# A minibinder against a DUF302 domain-containing protein

The target was a DUF302 domain-containing protein from Actinomycetota, and the sequence used may represent a single domain of it. Its binding site comprised a helix rich in charged residues, a loop running into an exposed strand, and a second helix that began with two prolines.

Target sequence: MMETREIEANDIEANGTEANDKERAMTTPTEPIAIATKVTGTFDDVVTRTRAALAELGFGILTEIDMQATLKAKLDEDMEKYLILGACNPPLAHRAVSVDRQIGLLLPCNVVVREDTTTENSFFVEAMNPALMVQVSGEPGLESVAADAAVKLRAAVDSLI

Starting binder, 63 residues: GREEAKRRIREAKSVDEADNIPKQARPDPKAALDAGDMDGLKEAVDYDDELHKLIFEVFFFNQ

Predicted complex (target, then binder):
């Protein structure tokens, strides 16, 4: 049993040299879905600090969805703290729409503040990675605005720690 | 103050001009954060969001 797996592992290693090259090319890293960190505090303070950090980088909140409250109100189901903030930087949004009118399907940039249920007083703050706009749309004209947005969102999220 | 910032946003000729109009939030967000004044910080960011919504309305929904 162990010897069979070891022989297969060695065979895979030899075949894997070529497969690793192809697998690396085929698995060229996809951009992560989120620009994220973990923040300690009360939920309300973490939310307020997140809004302030985003505002400093030019992102205002246009929409809010309180998933916990909504799930309880509509379905009588419980869940952890989970707030979706629709963050918008108006000049960046204007550039994106000017390049591709359909990009509004992916706007505003959602920022999620949600409880880490494994750690007391700990919350994930997760901003949608703007590189997904390029990846999903296939529109290379969005690369510049996505990069600018990502720099600002990274700065905002990193300021929370 | 607040009404002047709103008026300037409504009169701005571009999104970039509107975005650069000083918001004059009171209290100042950085001062509120440094003082641990979370109620003041929330008030300041609520106002900031109000202005962002106005910019969006002027340049994206009323054109």
């Amino acid at each position: 049993m162990m010897e069979t797996r070891e022989i297969e592992a060695n065979d895979i290693e030899a075949n894997g040299t070529e497969a690793n090259d192809k697998e690396r090319a085929m698995t060229t890293p996809t951009e992560p879905i989120a620009i994220a960190t973990k923040v300690t505090g009360t939920f309300d303070d973490v939310v307020t600090r997140t809004r302030a950090a985003l505002a400093e980088l030019g992102f205002g909140i246009l929409t809010e969805i309180d998933m916990q409250a909504t799930l309880k109100a509509k379905l009588d189901e419980d869940m952890e703290k989970y707030l979706i903030l629709g963050a918008c930087n108006p000049p960046l949004a204007h550039r994106a729409v000017s390049v591709d009118r359909q990009i509004g399907l992916l706007l505003p940039c959602n920022v999620v503040v949600r409880e880490d249920t494994t750690t007391e007083n700990s919350f994930f703050v997760e901003a949608m990675n703007p590189a997904l706009m390029v990846q999903v749309s296939g529109e290379p004209g969005l690369e510049s605005v996505a990069a600018d947005a990502a720099v600002k969102l990274r700065a905002a999220v990193d300021s929370l720690i | 103050g607040r009404e002047e910032a709103k008026r300037r946003i409504r009169e701005a000729k571009s999104v970039d001009e509107a975005d650069n109009i000083p918001k004059q939030a009171r209290p100042d967000p950085k001062a509120a954060l440094d003082a641990g004044d979370m109620d003041g910080l929330k008030e300041a960011v609520d106002y900031d969001d109000e202005l962002h919504k106005l910019i969006f309305e002027v340049f994206f929904f009323n054109q």

All structures and outcomes described here were computed, and none was tested by experiment.

The binder's helix 4 lay across the site. Its early turns met the target's charged helix around Thr48, Arg51 and Ala52, its middle crossed target Gly58 to Leu62, and its end reached target Pro90, Ala93 and His94. Binder helix 2 added contacts around target Pro91. Each mutant was made from, and compared with, the best design at that point, called the parent sequence.

## Against the target's helices

Lys42Asp, early in binder helix 4, was predicted to bind far worse. The lysine had sat close to target Arg51, a pairing of like charges that an aspartate might have relieved. The aspartate instead hydrogen-bonded to target Thr48, and binder Met38 lost its packing against target Arg49. The target helix also carried Asp44 and Asp45, so another acid may have been unwelcome there.

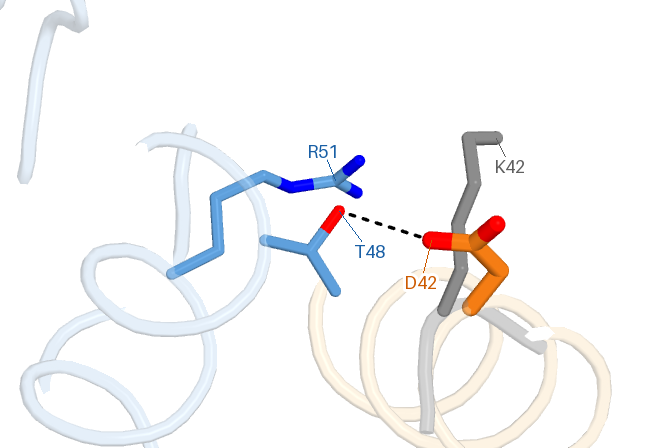
Lys42Asp beside target Thr48 and Arg51, with the old side chain in gray, the new one in orange and target residues in blue. Throughout, dashed lines are the polar contacts of just the one model drawn; the description keeps to bonds found in a majority of the models.

With Phe60Ile, at the other end of helix 4, predicted affinity fell. The phenylalanine had covered target Ala93 and His94, whereas isoleucine reached only His94. A shorter side chain, branched next to the backbone, probably fitted this patch less well.

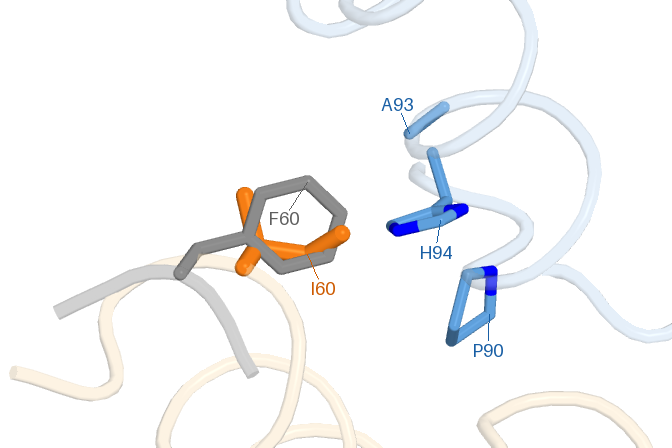
Phe60Ile with target Pro90, Ala93 and His94.

Asp19Trp, in binder helix 2, lowered predicted affinity sharply. The aspartate had rested against target Pro91. Tryptophan often stacks well on proline, but this mutant could not be placed reliably on the target, so its contacts were unknown. The indole may simply have been too large for the space.

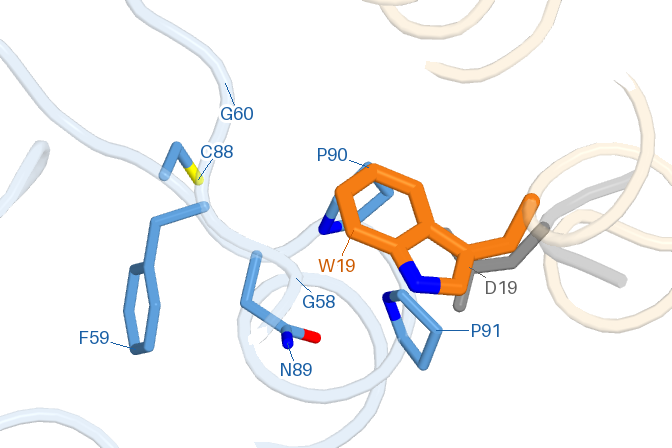
Asp19Trp with target Gly58 to Gly60 and Cys88 to Pro91.

## The strand edge and the rim

Asp49Phe, in the middle of helix 4, was predicted to bind far worse. The aspartate had formed a salt bridge with target Arg51, and had both packed against target Ile61 and hydrogen-bonded to its backbone. No dependable binding mode emerged for the mutant. A phenyl ring could replace neither polar interaction, which was the likely cause.

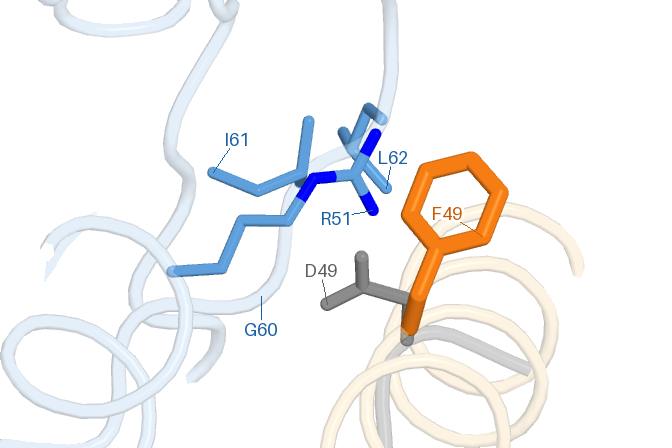
Asp49Phe with target Arg51, Gly60, Ile61 and Leu62.

Predicted affinity fell with Phe60His. The histidine made no lasting contact where phenylalanine had touched target Ala93 and His94, and the neighboring binder Phe61 took up packing against these residues and Pro90. That apparently did not compensate, suggesting that position 60 was better served by a nonpolar side chain.

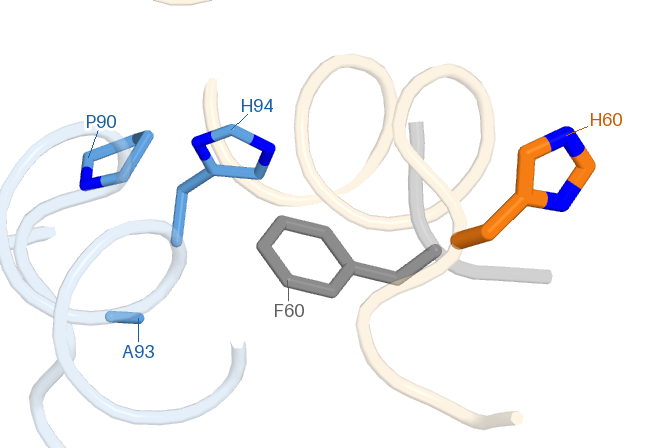
Phe60His with target Pro90, Ala93 and His94.

Arg26Tyr, in the loop between binder helices 2 and 3, left predicted affinity about the same. Neither arginine nor tyrosine engaged the target consistently, so there seemed to be little to gain or lose. The starting design remained the parent sequence.

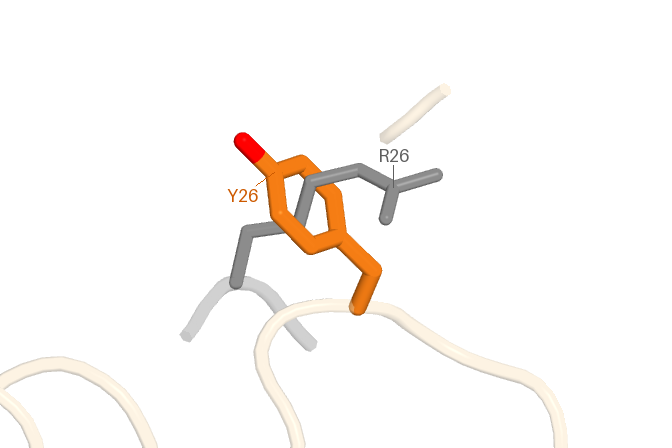
Arg26Tyr, with the old binder superimposed on the new pose and no target residue near enough to draw.

## Along helix 4 and its surroundings

Val45Leu was predicted to bind better and became the parent sequence. Leucine packed against target Arg51 and Ala52, as valine had, but nearby contacts shifted. Binder Lys42 was no longer close to target Arg51 and formed a salt bridge with target Asp44, while binder Met38 gave up target Asp45 and Arg49. Leucine reaches farther than valine and favors helices more, and it may have settled this end of helix 4 into a better match of charges.

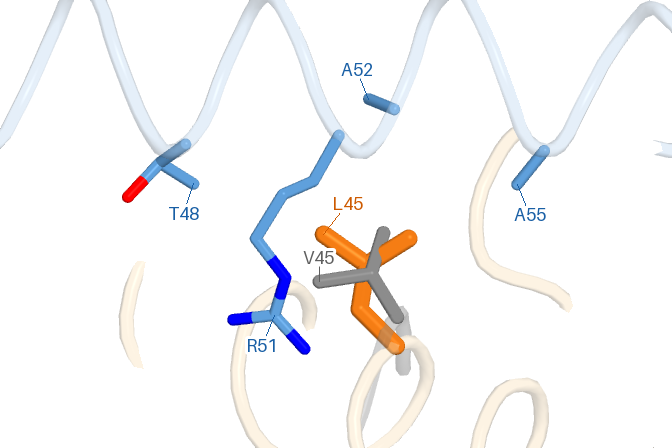
Val45Leu with target Thr48, Arg51, Ala52 and Ala55.

For Asp19Pro + Lys42Ile + Asp46Ala + Phe60Asp, predicted affinity fell steeply. In the parent sequence, binder Lys42 and Asp46 had formed salt bridges with target Asp44 and Arg51, respectively. Binder Asp19 had touched target Pro91, and Phe60 had covered target Ala93, His94 and Val97. The mutant's placement was uncertain. Removing the salt bridges, putting proline into helix 2 or bringing a charge to a largely nonpolar patch could each have hurt, and their effects could not be separated.

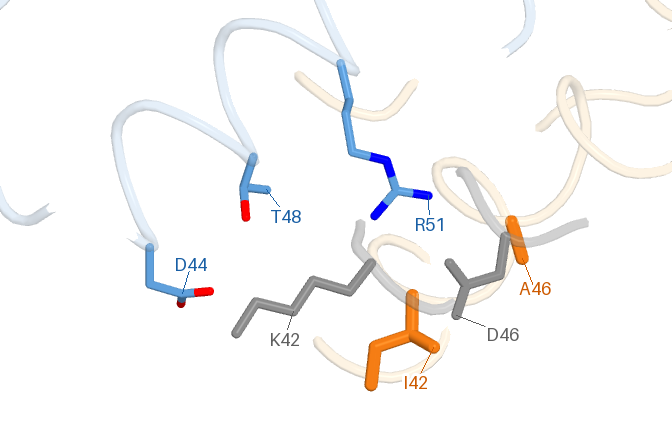
Lys42Ile + Asp46Ala, overlaid on the earlier design's pose, with target Asp44, Thr48 and Arg51.

Val15Thr + Asp46Leu + Asp48Leu + Phe60Gln was predicted to bind far worse. Binder Val15 had packed against target Pro90, Pro91 and His94, while Asp48 had only grazed target Ala55, Phe59 and Gly60. The changes made packing positions 15 and 60 more polar and removed the charge by which Asp46 had paired with target Arg51. No trustworthy complex emerged, and no single change could be blamed.

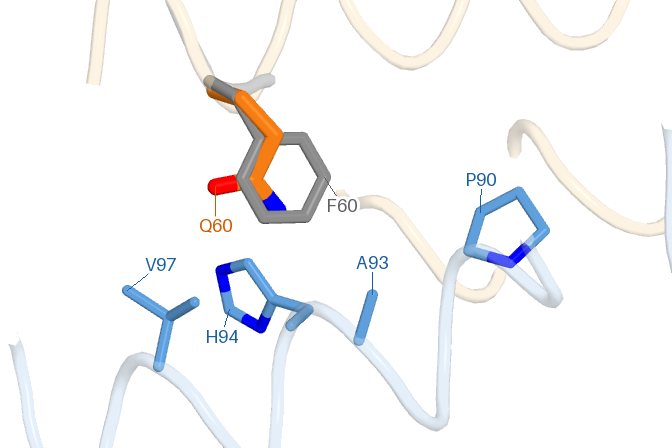
Phe60Gln, overlaid on the earlier design's pose, with target Pro90, Ala93, His94 and Val97.

A large fall in predicted affinity followed Ile55Phe, later in helix 4. Both side chains packed against target Pro90, but with phenylalanine present, binder Val15 lost its own contact with that proline. The ring may have crowded a spot where helices 2 and 4 converged on the target.

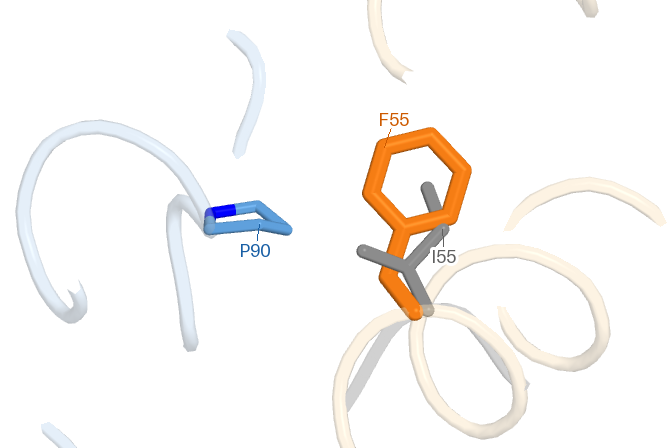
Ile55Phe with target Pro90.

The Asp48Val mutant was predicted to bind worse. The aspartate had brushed target Ala55, Phe59 and Gly60, and valine kept only a faint contact with Ala55. Binder Phe56 picked up target Cys88, but the salt bridge from binder Lys42 to target Asp44 disappeared. The cost may therefore have come from a small shift in how the helix sat.

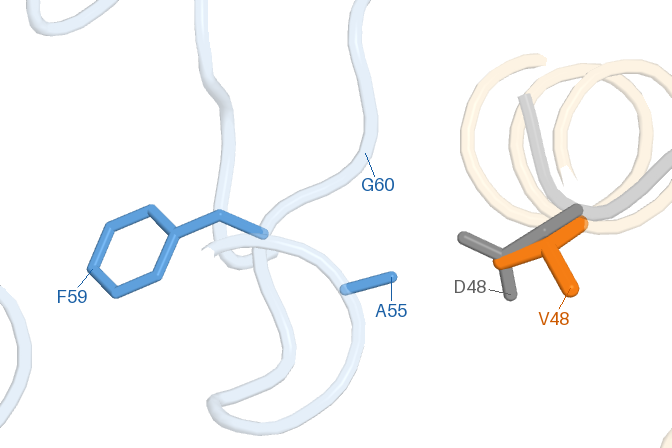
Asp48Val with target Ala55, Phe59 and Gly60.

Predicted affinity fell a long way with Asp16Ser + Lys30Ala + Asp49Glu + Ile55Thr. Binder Asp16, in helix 2, and Lys30, in helix 3, had made only glancing contact with target Pro91 and Glu56, respectively. Asp49 had held target Arg51 and Ile61, and Ile55 had packed against target Pro90. The mutant had no well-defined position on the target. Glutamate may have been too long for the backbone hydrogen bond, or threonine too small and polar for the proline, but neither change was tested alone.

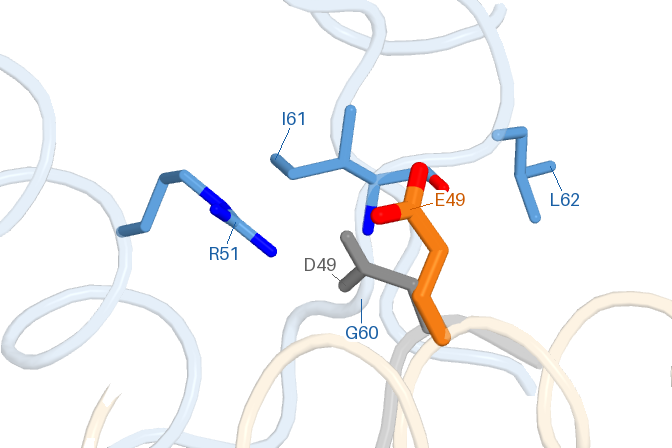
Asp49Glu, overlaid on the earlier design's pose, with target Arg51, Gly60, Ile61 and Leu62.

## The patch around the target's prolines

Asp19Ser + Asn20Asp + Phe56Met + Phe60Leu was predicted to bind better, and all four changes joined Val45Leu in the parent sequence. Binder Ser19 kept the contact with target Pro91, and position 20 had no stable partner on the target before or after. Where Phe56 had packed only against target Leu62, the flexible methionine also reached Cys88 and Pro90. Leu60 retained target Ala93 and His94 but let go of Val97.

Farther away, binder Lys23 and Arg26 formed salt bridges with target Glu56, and Arg26 hydrogen-bonded to the backbone of target Ala55. Slimmer side chains on helix 4 may have let helix 2 and its loop approach the target, although the gain could be assigned only to the set as a whole.

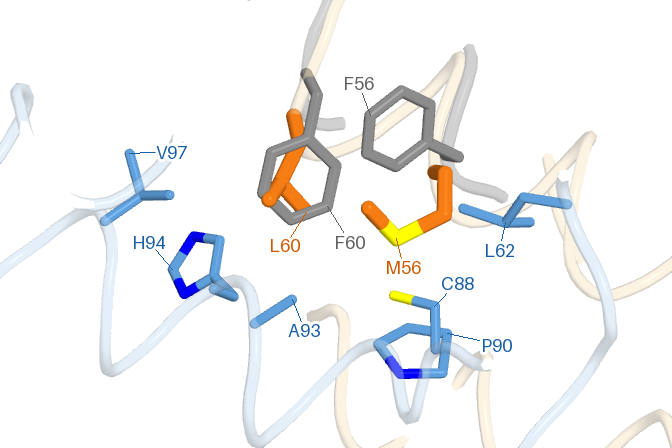
Phe56Met + Phe60Leu with target Leu62, Cys88, Pro90, Ala93, His94 and Val97.

## The binder's loop and helix 3

Pro27Arg, in the loop after helix 2, lowered predicted affinity. Neither residue made a persistent contact with the target, so the contacts offered no explanation. Proline restricts the backbone and may have helped to hold the adjacent Arg26 in position.

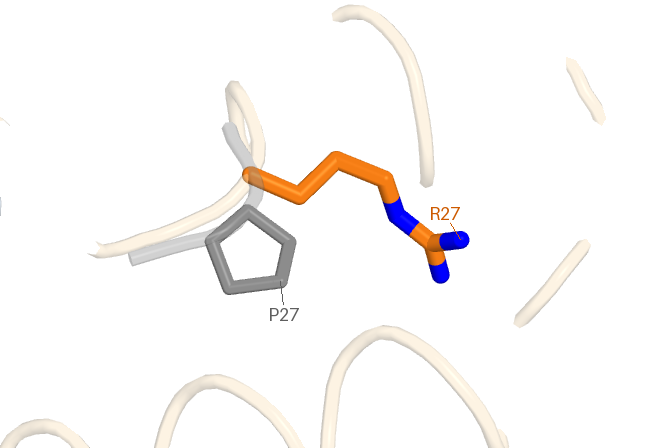
Pro27Arg, with no target residue near enough to draw.

With Ala32Leu, in helix 3, predicted affinity rose, and the mutant became the parent sequence. Neither alanine nor leucine touched the target consistently. The only new feature, binder Asp28 lying near the similarly charged target Glu56, did not account for the gain. Leucine might have improved packing within the binder, but that was conjecture.

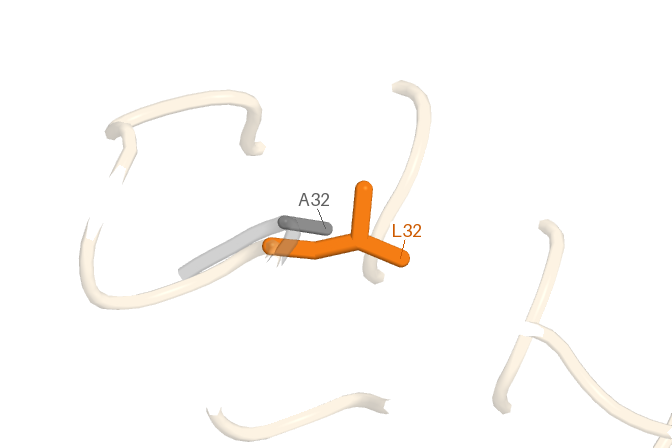
Ala32Leu, with no target residue within drawing range.

Arg26Tyr, made this time in the updated parent sequence, was predicted to bind far worse. By now the arginine packed against target Ala55, hydrogen-bonded to its backbone and formed a salt bridge with target Glu56. Tyrosine lacked the charge for that bridge, and the mutant could not be positioned with any certainty. A change that had earlier been neutral probably became costly because Arg26 had since joined the interface.

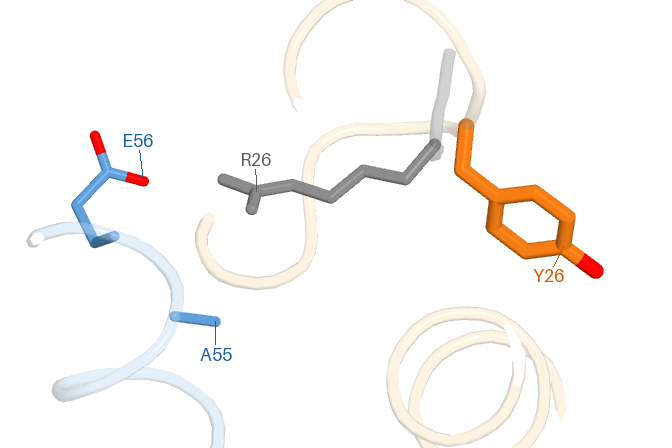
Arg26Tyr, overlaid on the earlier design's pose, with target Ala55 and Glu56.

## The interface as a whole

The best design carried Asp19Ser + Asn20Asp + Ala32Leu + Val45Leu + Phe56Met + Phe60Leu. It was predicted to bind far better than the starting binder, and its interface was modelled with confidence.

Final binder: GREEAKRRIREAKSVDEASDIPKQARPDPKALLDAGDMDGLKEALDYDDELHKLIMEVFLFNQ

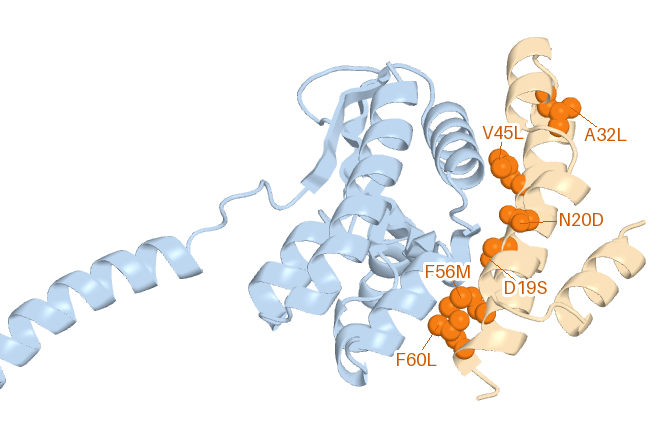
The whole final complex, with the target in pale blue, the binder in pale orange and side chains that differ from the start as orange spheres.

The predictions favored a long binder helix with a polar center and nonpolar packing on either side. At the center, binder Asp46 and Asp49 paired with target Arg51, while Asp49 and His52 hydrogen-bonded to the target backbone at Ile61 and Gly58, respectively. Along the target's charged helix, leucine was preferred to valine at binder position 45, and Lys42 paired with target Asp44. Binder Met38 and Leu41 rested on target Thr48, and Lys53 on target Leu62, although these positions, like His52, were never varied.

Around target Pro90, the favored arrangement used moderately sized nonpolar side chains, namely binder Val15, Ile55, Met56 and Leu60, with a small residue at position 19. At the rim, it placed the positive charges of binder Lys23 and Arg26 against target Glu56. Binder Pro27 and Leu32 were preferred even without direct contacts.

The single changes that the predictions argued against were bulky aromatics at binder positions 19, 49 and 55, aspartate at 42, valine at 48, isoleucine or histidine at 60, arginine at 27, and tyrosine at 26 once that loop had engaged the target. They also disfavored combinations that removed salt bridges while making the packing positions polar.